# Side-chain replacements in a minibinder against a GntR family regulator

The target is a GntR family transcriptional regulator from Acidaminococcus.

Target sequence: MKNTKEYVDKSPLSEKVYQKLINKIVTGEIAPESRLREEHIANEYNVSATPVREAFKRLASDGFIEIIPYHGAIVRGIDEKEIEDVYHCRLALENLALEEAIPRLTQNDIKKFETLVKKTESLSDMFGVADTNKKFHELIYEAANNKTLTRLIESLNMVLLRDMKFSASDESRKREIINEHKDIITALKYKNIEEAKKAMRRHILNGKEYIEKRKG

Starting binder: MKKDKKLTLKELKKYAKKARKKAKKLLKEMKENGDEDDIVAISNLAFARYIESGAEQEYKEKKKKKKKK

All structures and outcomes here are computed predictions, and none was measured.

## D38N + S43V

Predicted binding fell far below that of the start, which remained the working design. Binder loop residue 38 lost its salt bridge to target R151. In helix 2, valine still touched target E154 and M158 but lacked serine's hydroxyl for hydrogen bonding to E154. Either polar loss could have been costly.

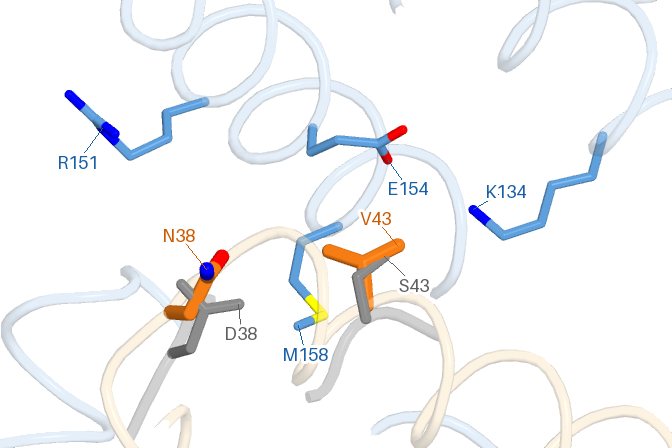
D38N + S43V near target R151, E154 and M158, with old side chains gray, new ones orange and target residues blue. Here and below, any dashes link polar atoms that lie close in one sampled model; the text follows the consensus of the predictions, so the two can differ.

## D37G + I39T

This variant improved predicted binding and became the working design. Loop glycine removed a negative charge beside target E15 and formed backbone hydrogen bonds with E15 and R58. In helix 2, threonine retained target R151 and S155 but not M158. Binder E36 gained a salt bridge to target K16, while D38 lost its own. A better-seated loop may explain the gain.

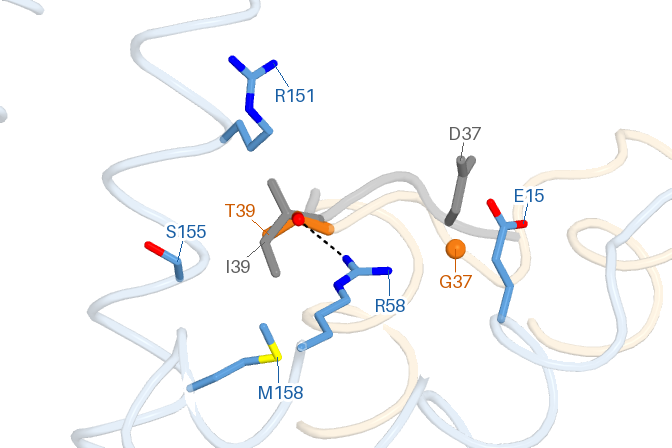
D37G + I39T with target E15, R58, R151, S155 and M158.

## I42Q + Y50Q

Predicted binding was reduced, and the pair was dropped. Both replacements made helix 2 more polar. Q42 lost isoleucine's contact with target Y18, while Q50 hydrogen bonded to the backbone of target L161 and M164 but no longer reached F166. Lost hydrophobic contact was a possible cause.

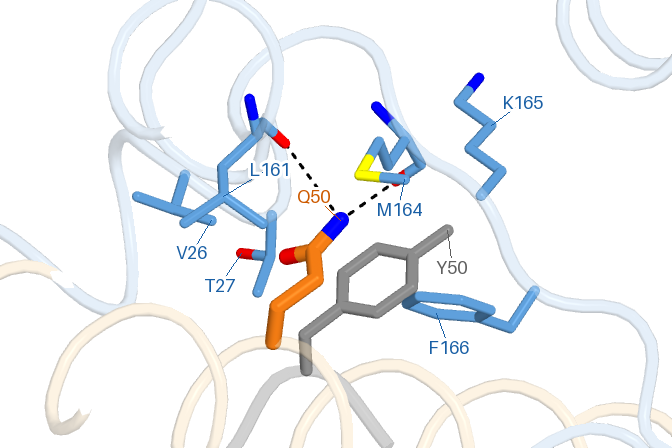
Y50Q near target V26, L161, M164 and F166.

## D4N + F47I

The variant scored far below the working design. Loop residue N4 preserved aspartate's contacts with target D170 and E171 without the repelling charge. In helix 2, I47 kept target K134 but lost A130 and D131, suggesting that the branched side chain fitted poorly.

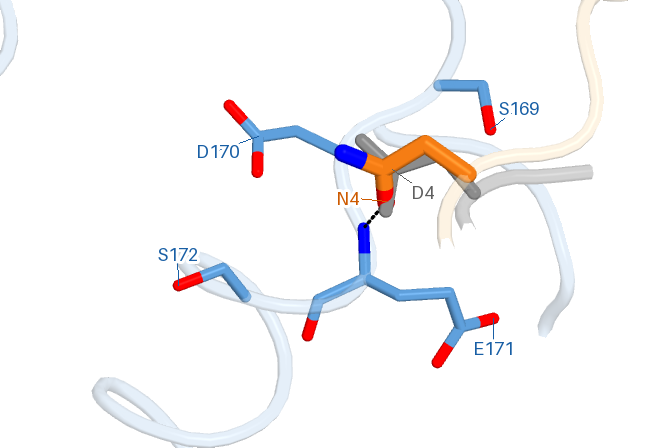
D4N beside target D170 and E171.

## E36M + S43K

This pair lowered predicted binding and was set aside. Loop methionine touched target E15, giving up glutamate's bonds to S11, K16 and Q19. K43 exchanged a hydrogen bond with target E154 for a salt bridge, which did not rescue the variant.

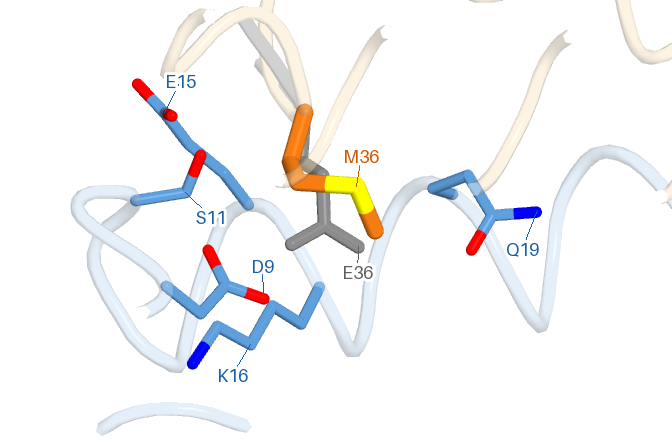
E36M near target S11, E15, K16 and Q19.

## N33H + L45Y

Predicted binding was essentially unchanged, so neither replacement was kept. Position 33 in helix 1 went from grazing target K10 to making no lasting contact. In helix 2, tyrosine lay against target Q19 and N23 as leucine had, gaining no partners from its size.

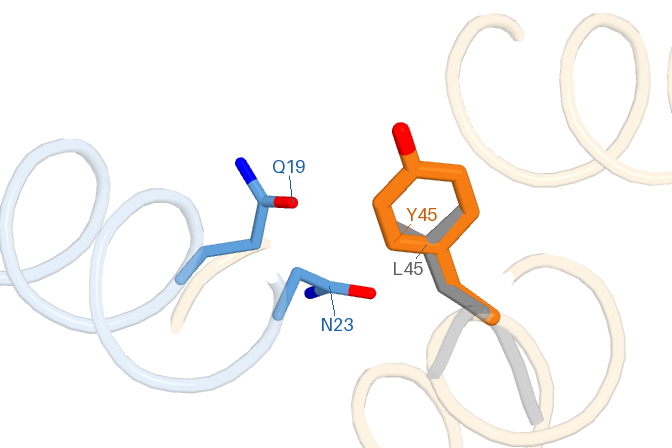
L45Y against target Q19 and N23.

## E36V + Y50F

The variant scored about level with the working design, which stayed in place. V36 touched target S11, K16 and Q19 without glutamate's polar bonds. F50 retained target L161, M164 and F166 but lost the hydrogen bond to M164. These bonds therefore appeared dispensable when the surrounding contacts survived.

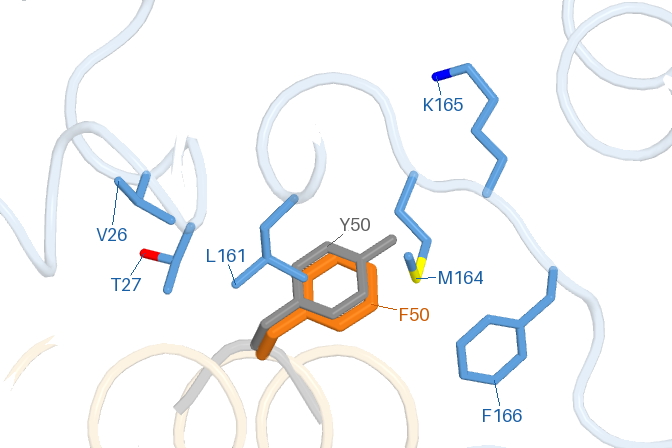
Y50F near target L161, M164 and F166.

## E36R + G37D

Reduced predicted binding ruled out this pair. R36 traded bonds to target S11, K16 and Q19 for a hydrogen bond to K10's backbone and contact with E15. D37 formed a salt bridge with target R58 but lost glycine's backbone bonds. The rearranged loop may have fitted less well.

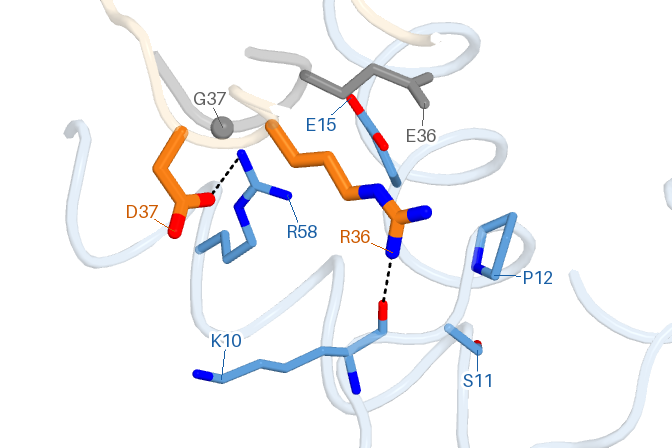
E36R + G37D near target K10, E15 and R58, with the old binder laid onto the new pose.

## L7F + M30F

Predicted binding held roughly steady, and the working design was retained. In the N-terminal loop, F7 gained target S124 and S169, kept D125 and A168, and lost F127. F30 in helix 1 rested against target Q19, which methionine had only brushed.

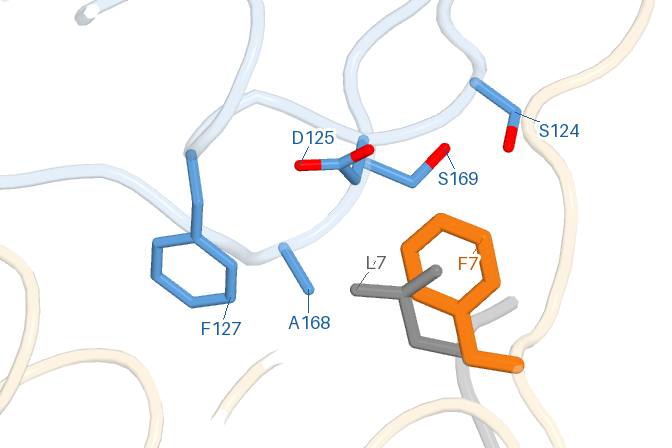
L7F near target S124, D125, F127, A168 and S169.

## L12Q + I51S

This variant scored far below the working design and could not be placed reliably on the target. In helix 2, I51 had contacted target F127 and F166, whereas L12 in helix 1 had only skimmed F127 and A168. Polar replacements may have weakened this hydrophobic patch or the binder's own fold.

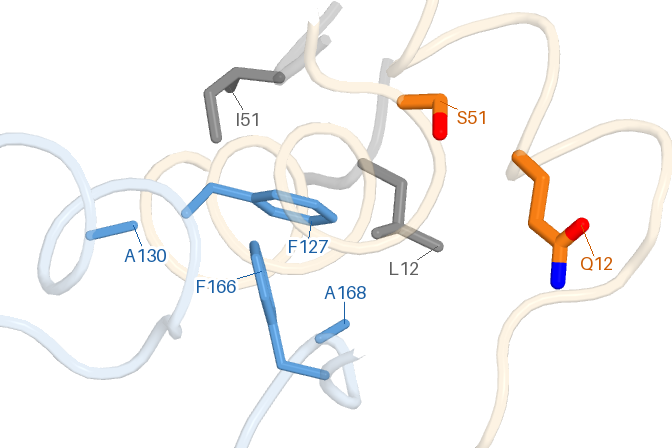
L12Q + I51S near target F127, F166 and A168, with the variant laid onto the earlier pose.

## K2S + G37P

Predicted binding was sharply reduced, and both replacements were discarded. Neither residue at position 2 engaged the target consistently. Proline, rigid and lacking a backbone NH, touched target E15 but lost glycine's hydrogen bonds to E15 and R58. Binder E36 also lost its salt bridge, consistent with a distorted loop.

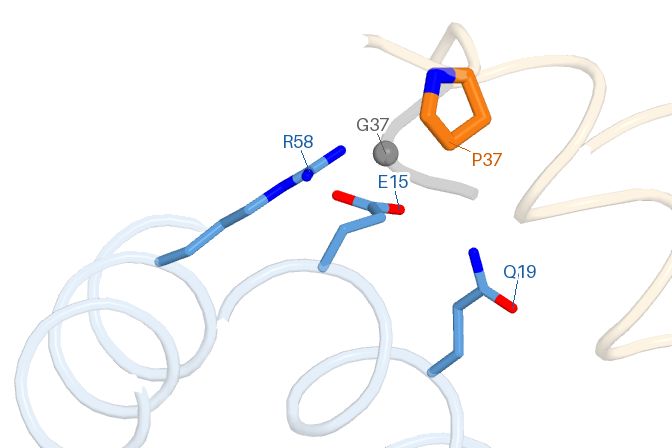
G37P near target E15 and R58.

## L7F + Y50Q

Predicted binding was improved, making this the new working design. F7 again exchanged target F127 for S124 and S169. Q50 gave up tyrosine's nonpolar contacts, while its amide bonded to the backbone of target L161 and M164. Binder F47 also reached L161.

Both replacements had appeared without benefit alongside other partners. I42Q may thus have caused the earlier decline, but neither F7 nor Q50 could take sole credit here.

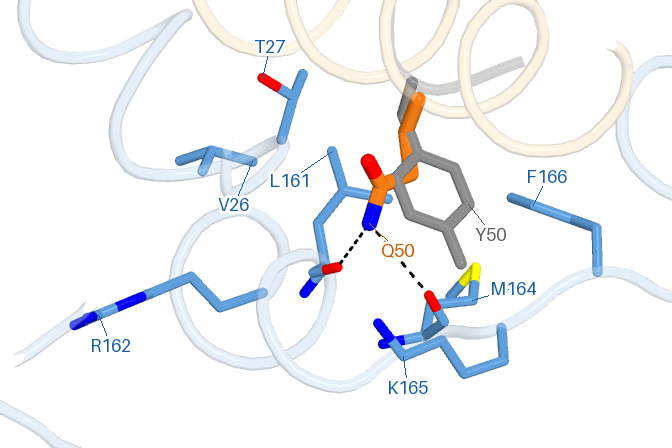
Y50Q beside target L161, M164 and F166.

## A46L + E58Y

These helix 2 replacements left predicted binding about the same and were not adopted. L46 contacted target I22, N23, V26 and M158, but alanine's backbone hydrogen bond to N23 disappeared, as did binder Q50's bond to target M164. Y58 touched target S167 and A168 as glutamate had. Gains and losses may have cancelled.

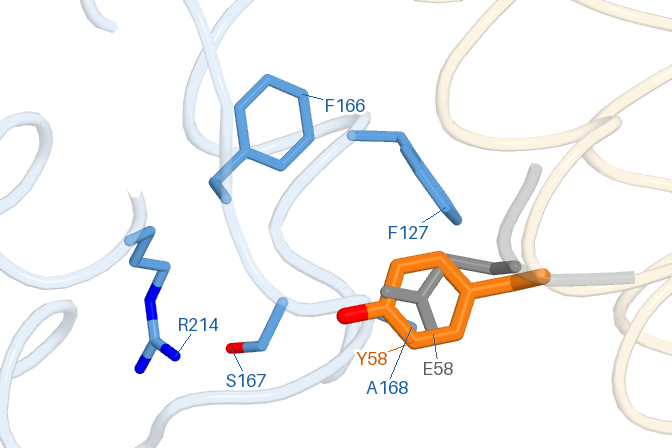
E58Y near target S167 and A168.

## D4A + G37S

The variant scored below the working design and was dropped. A4 lost aspartate's contact with target D170 and hydrogen bond to E171's backbone. S37 still bonded to target E15 and R58, but binder E36 lost its salt bridge. Either loop could have been responsible.

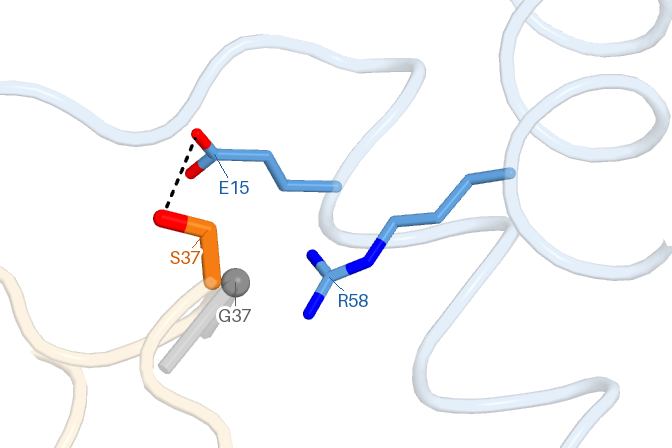
G37S with target E15 and R58.

## K5T + I42L

Predicted binding showed no clear change, so the working design stood. Loop residue T5 lost the backbone hydrogen bond to target S169. L42 kept target Y18 and added Q19, suggesting that another aliphatic side chain could serve there.

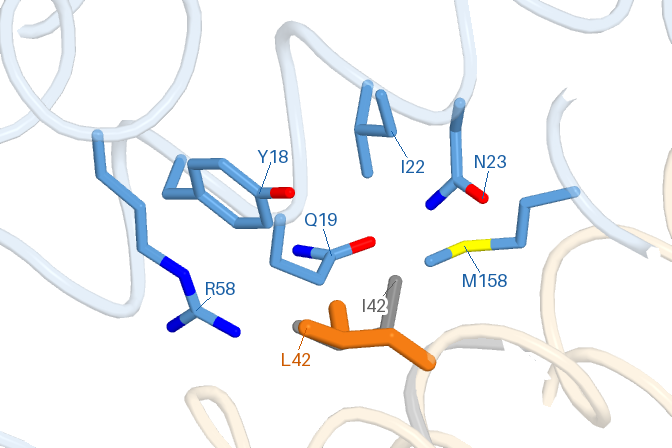
I42L near target Y18 and Q19.

## G37D + Q50V

This variant scored on a par with the working design and was not retained. D37 lost glycine's backbone bonds and restored the negative charge beside target E15. V50 replaced hydrogen bonding with nonpolar contacts to target V26, T27, L161 and M164, possibly offsetting a cost in the loop.

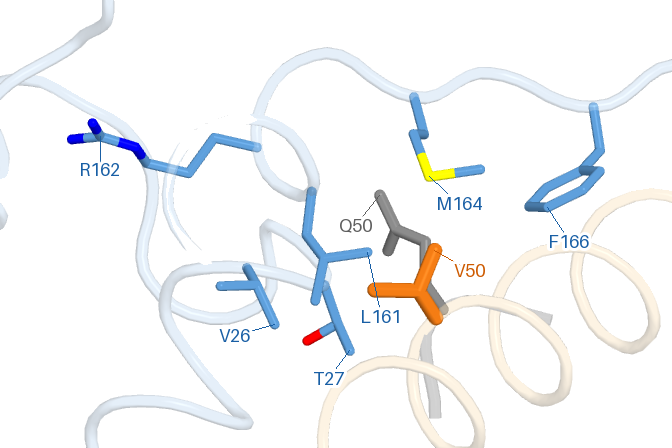
Q50V near target V26, T27, L161 and M164.

## Y15F + F47L

Predicted binding was effectively unchanged, and neither replacement was carried forward. In helix 1, F15 preserved tyrosine's contacts with target D125 and F127. L47 kept target K134 and L161 while losing A130, so an aromatic ring seemed unnecessary at position 47.

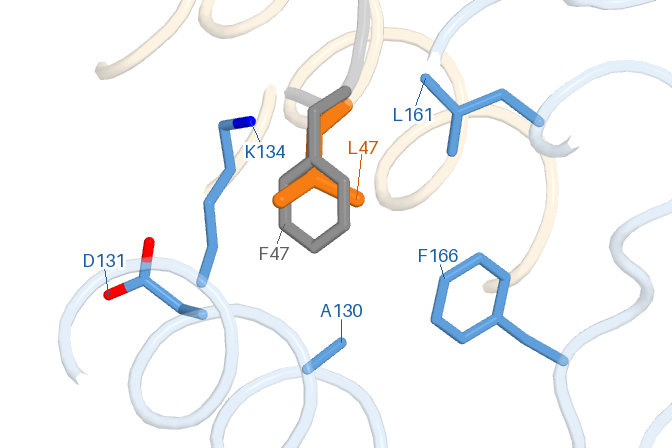
F47L near target A130, K134 and L161.

## What the predictions favor

The best design carried L7F + D37G + I39T + Y50Q and scored far above the start, with a confidently modelled interface.

Final binder: MKKDKKFTLKELKKYAKKARKKAKKLLKEMKENGDEGDTVAISNLAFARQIESGAEQEYKEKKKKKKKK

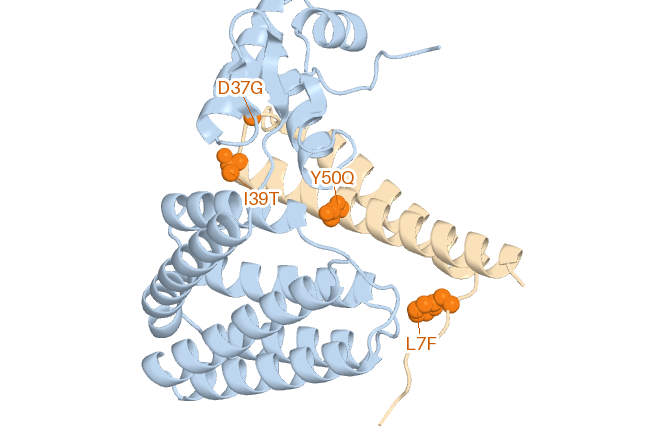
The final complex, with the target pale blue, the binder pale orange and side chains that differ from the start as orange spheres.

Because replacements came in pairs, preferences at single positions are inferences. Helix 2 carries most of the interface. The predictions favor aliphatic binder residues at 42, against target Y18, and at 51, against F127 and F166, with phenylalanine or leucine at 47 near K134 and L161. Serine at 43 suits target E154, and threonine fits at 39 beside R151. Position 50 accommodates either a hydrogen bond donor or a nonpolar side chain near target L161 and M164.

In the binder's loops, the predictions favor glycine at 37 for backbone bonding to target E15 and R58, glutamate or valine at 36, and aspartate at 4 and 38. Phenylalanine at 7 works in combination with glutamine at 50.

They argue against proline at 37, isoleucine at 47, valine or lysine at 43, methionine or arginine at 36, and polar replacements at 12, 42 and 51. Extra bulk at 30, 45, 46 or 58 offered no predicted advantage.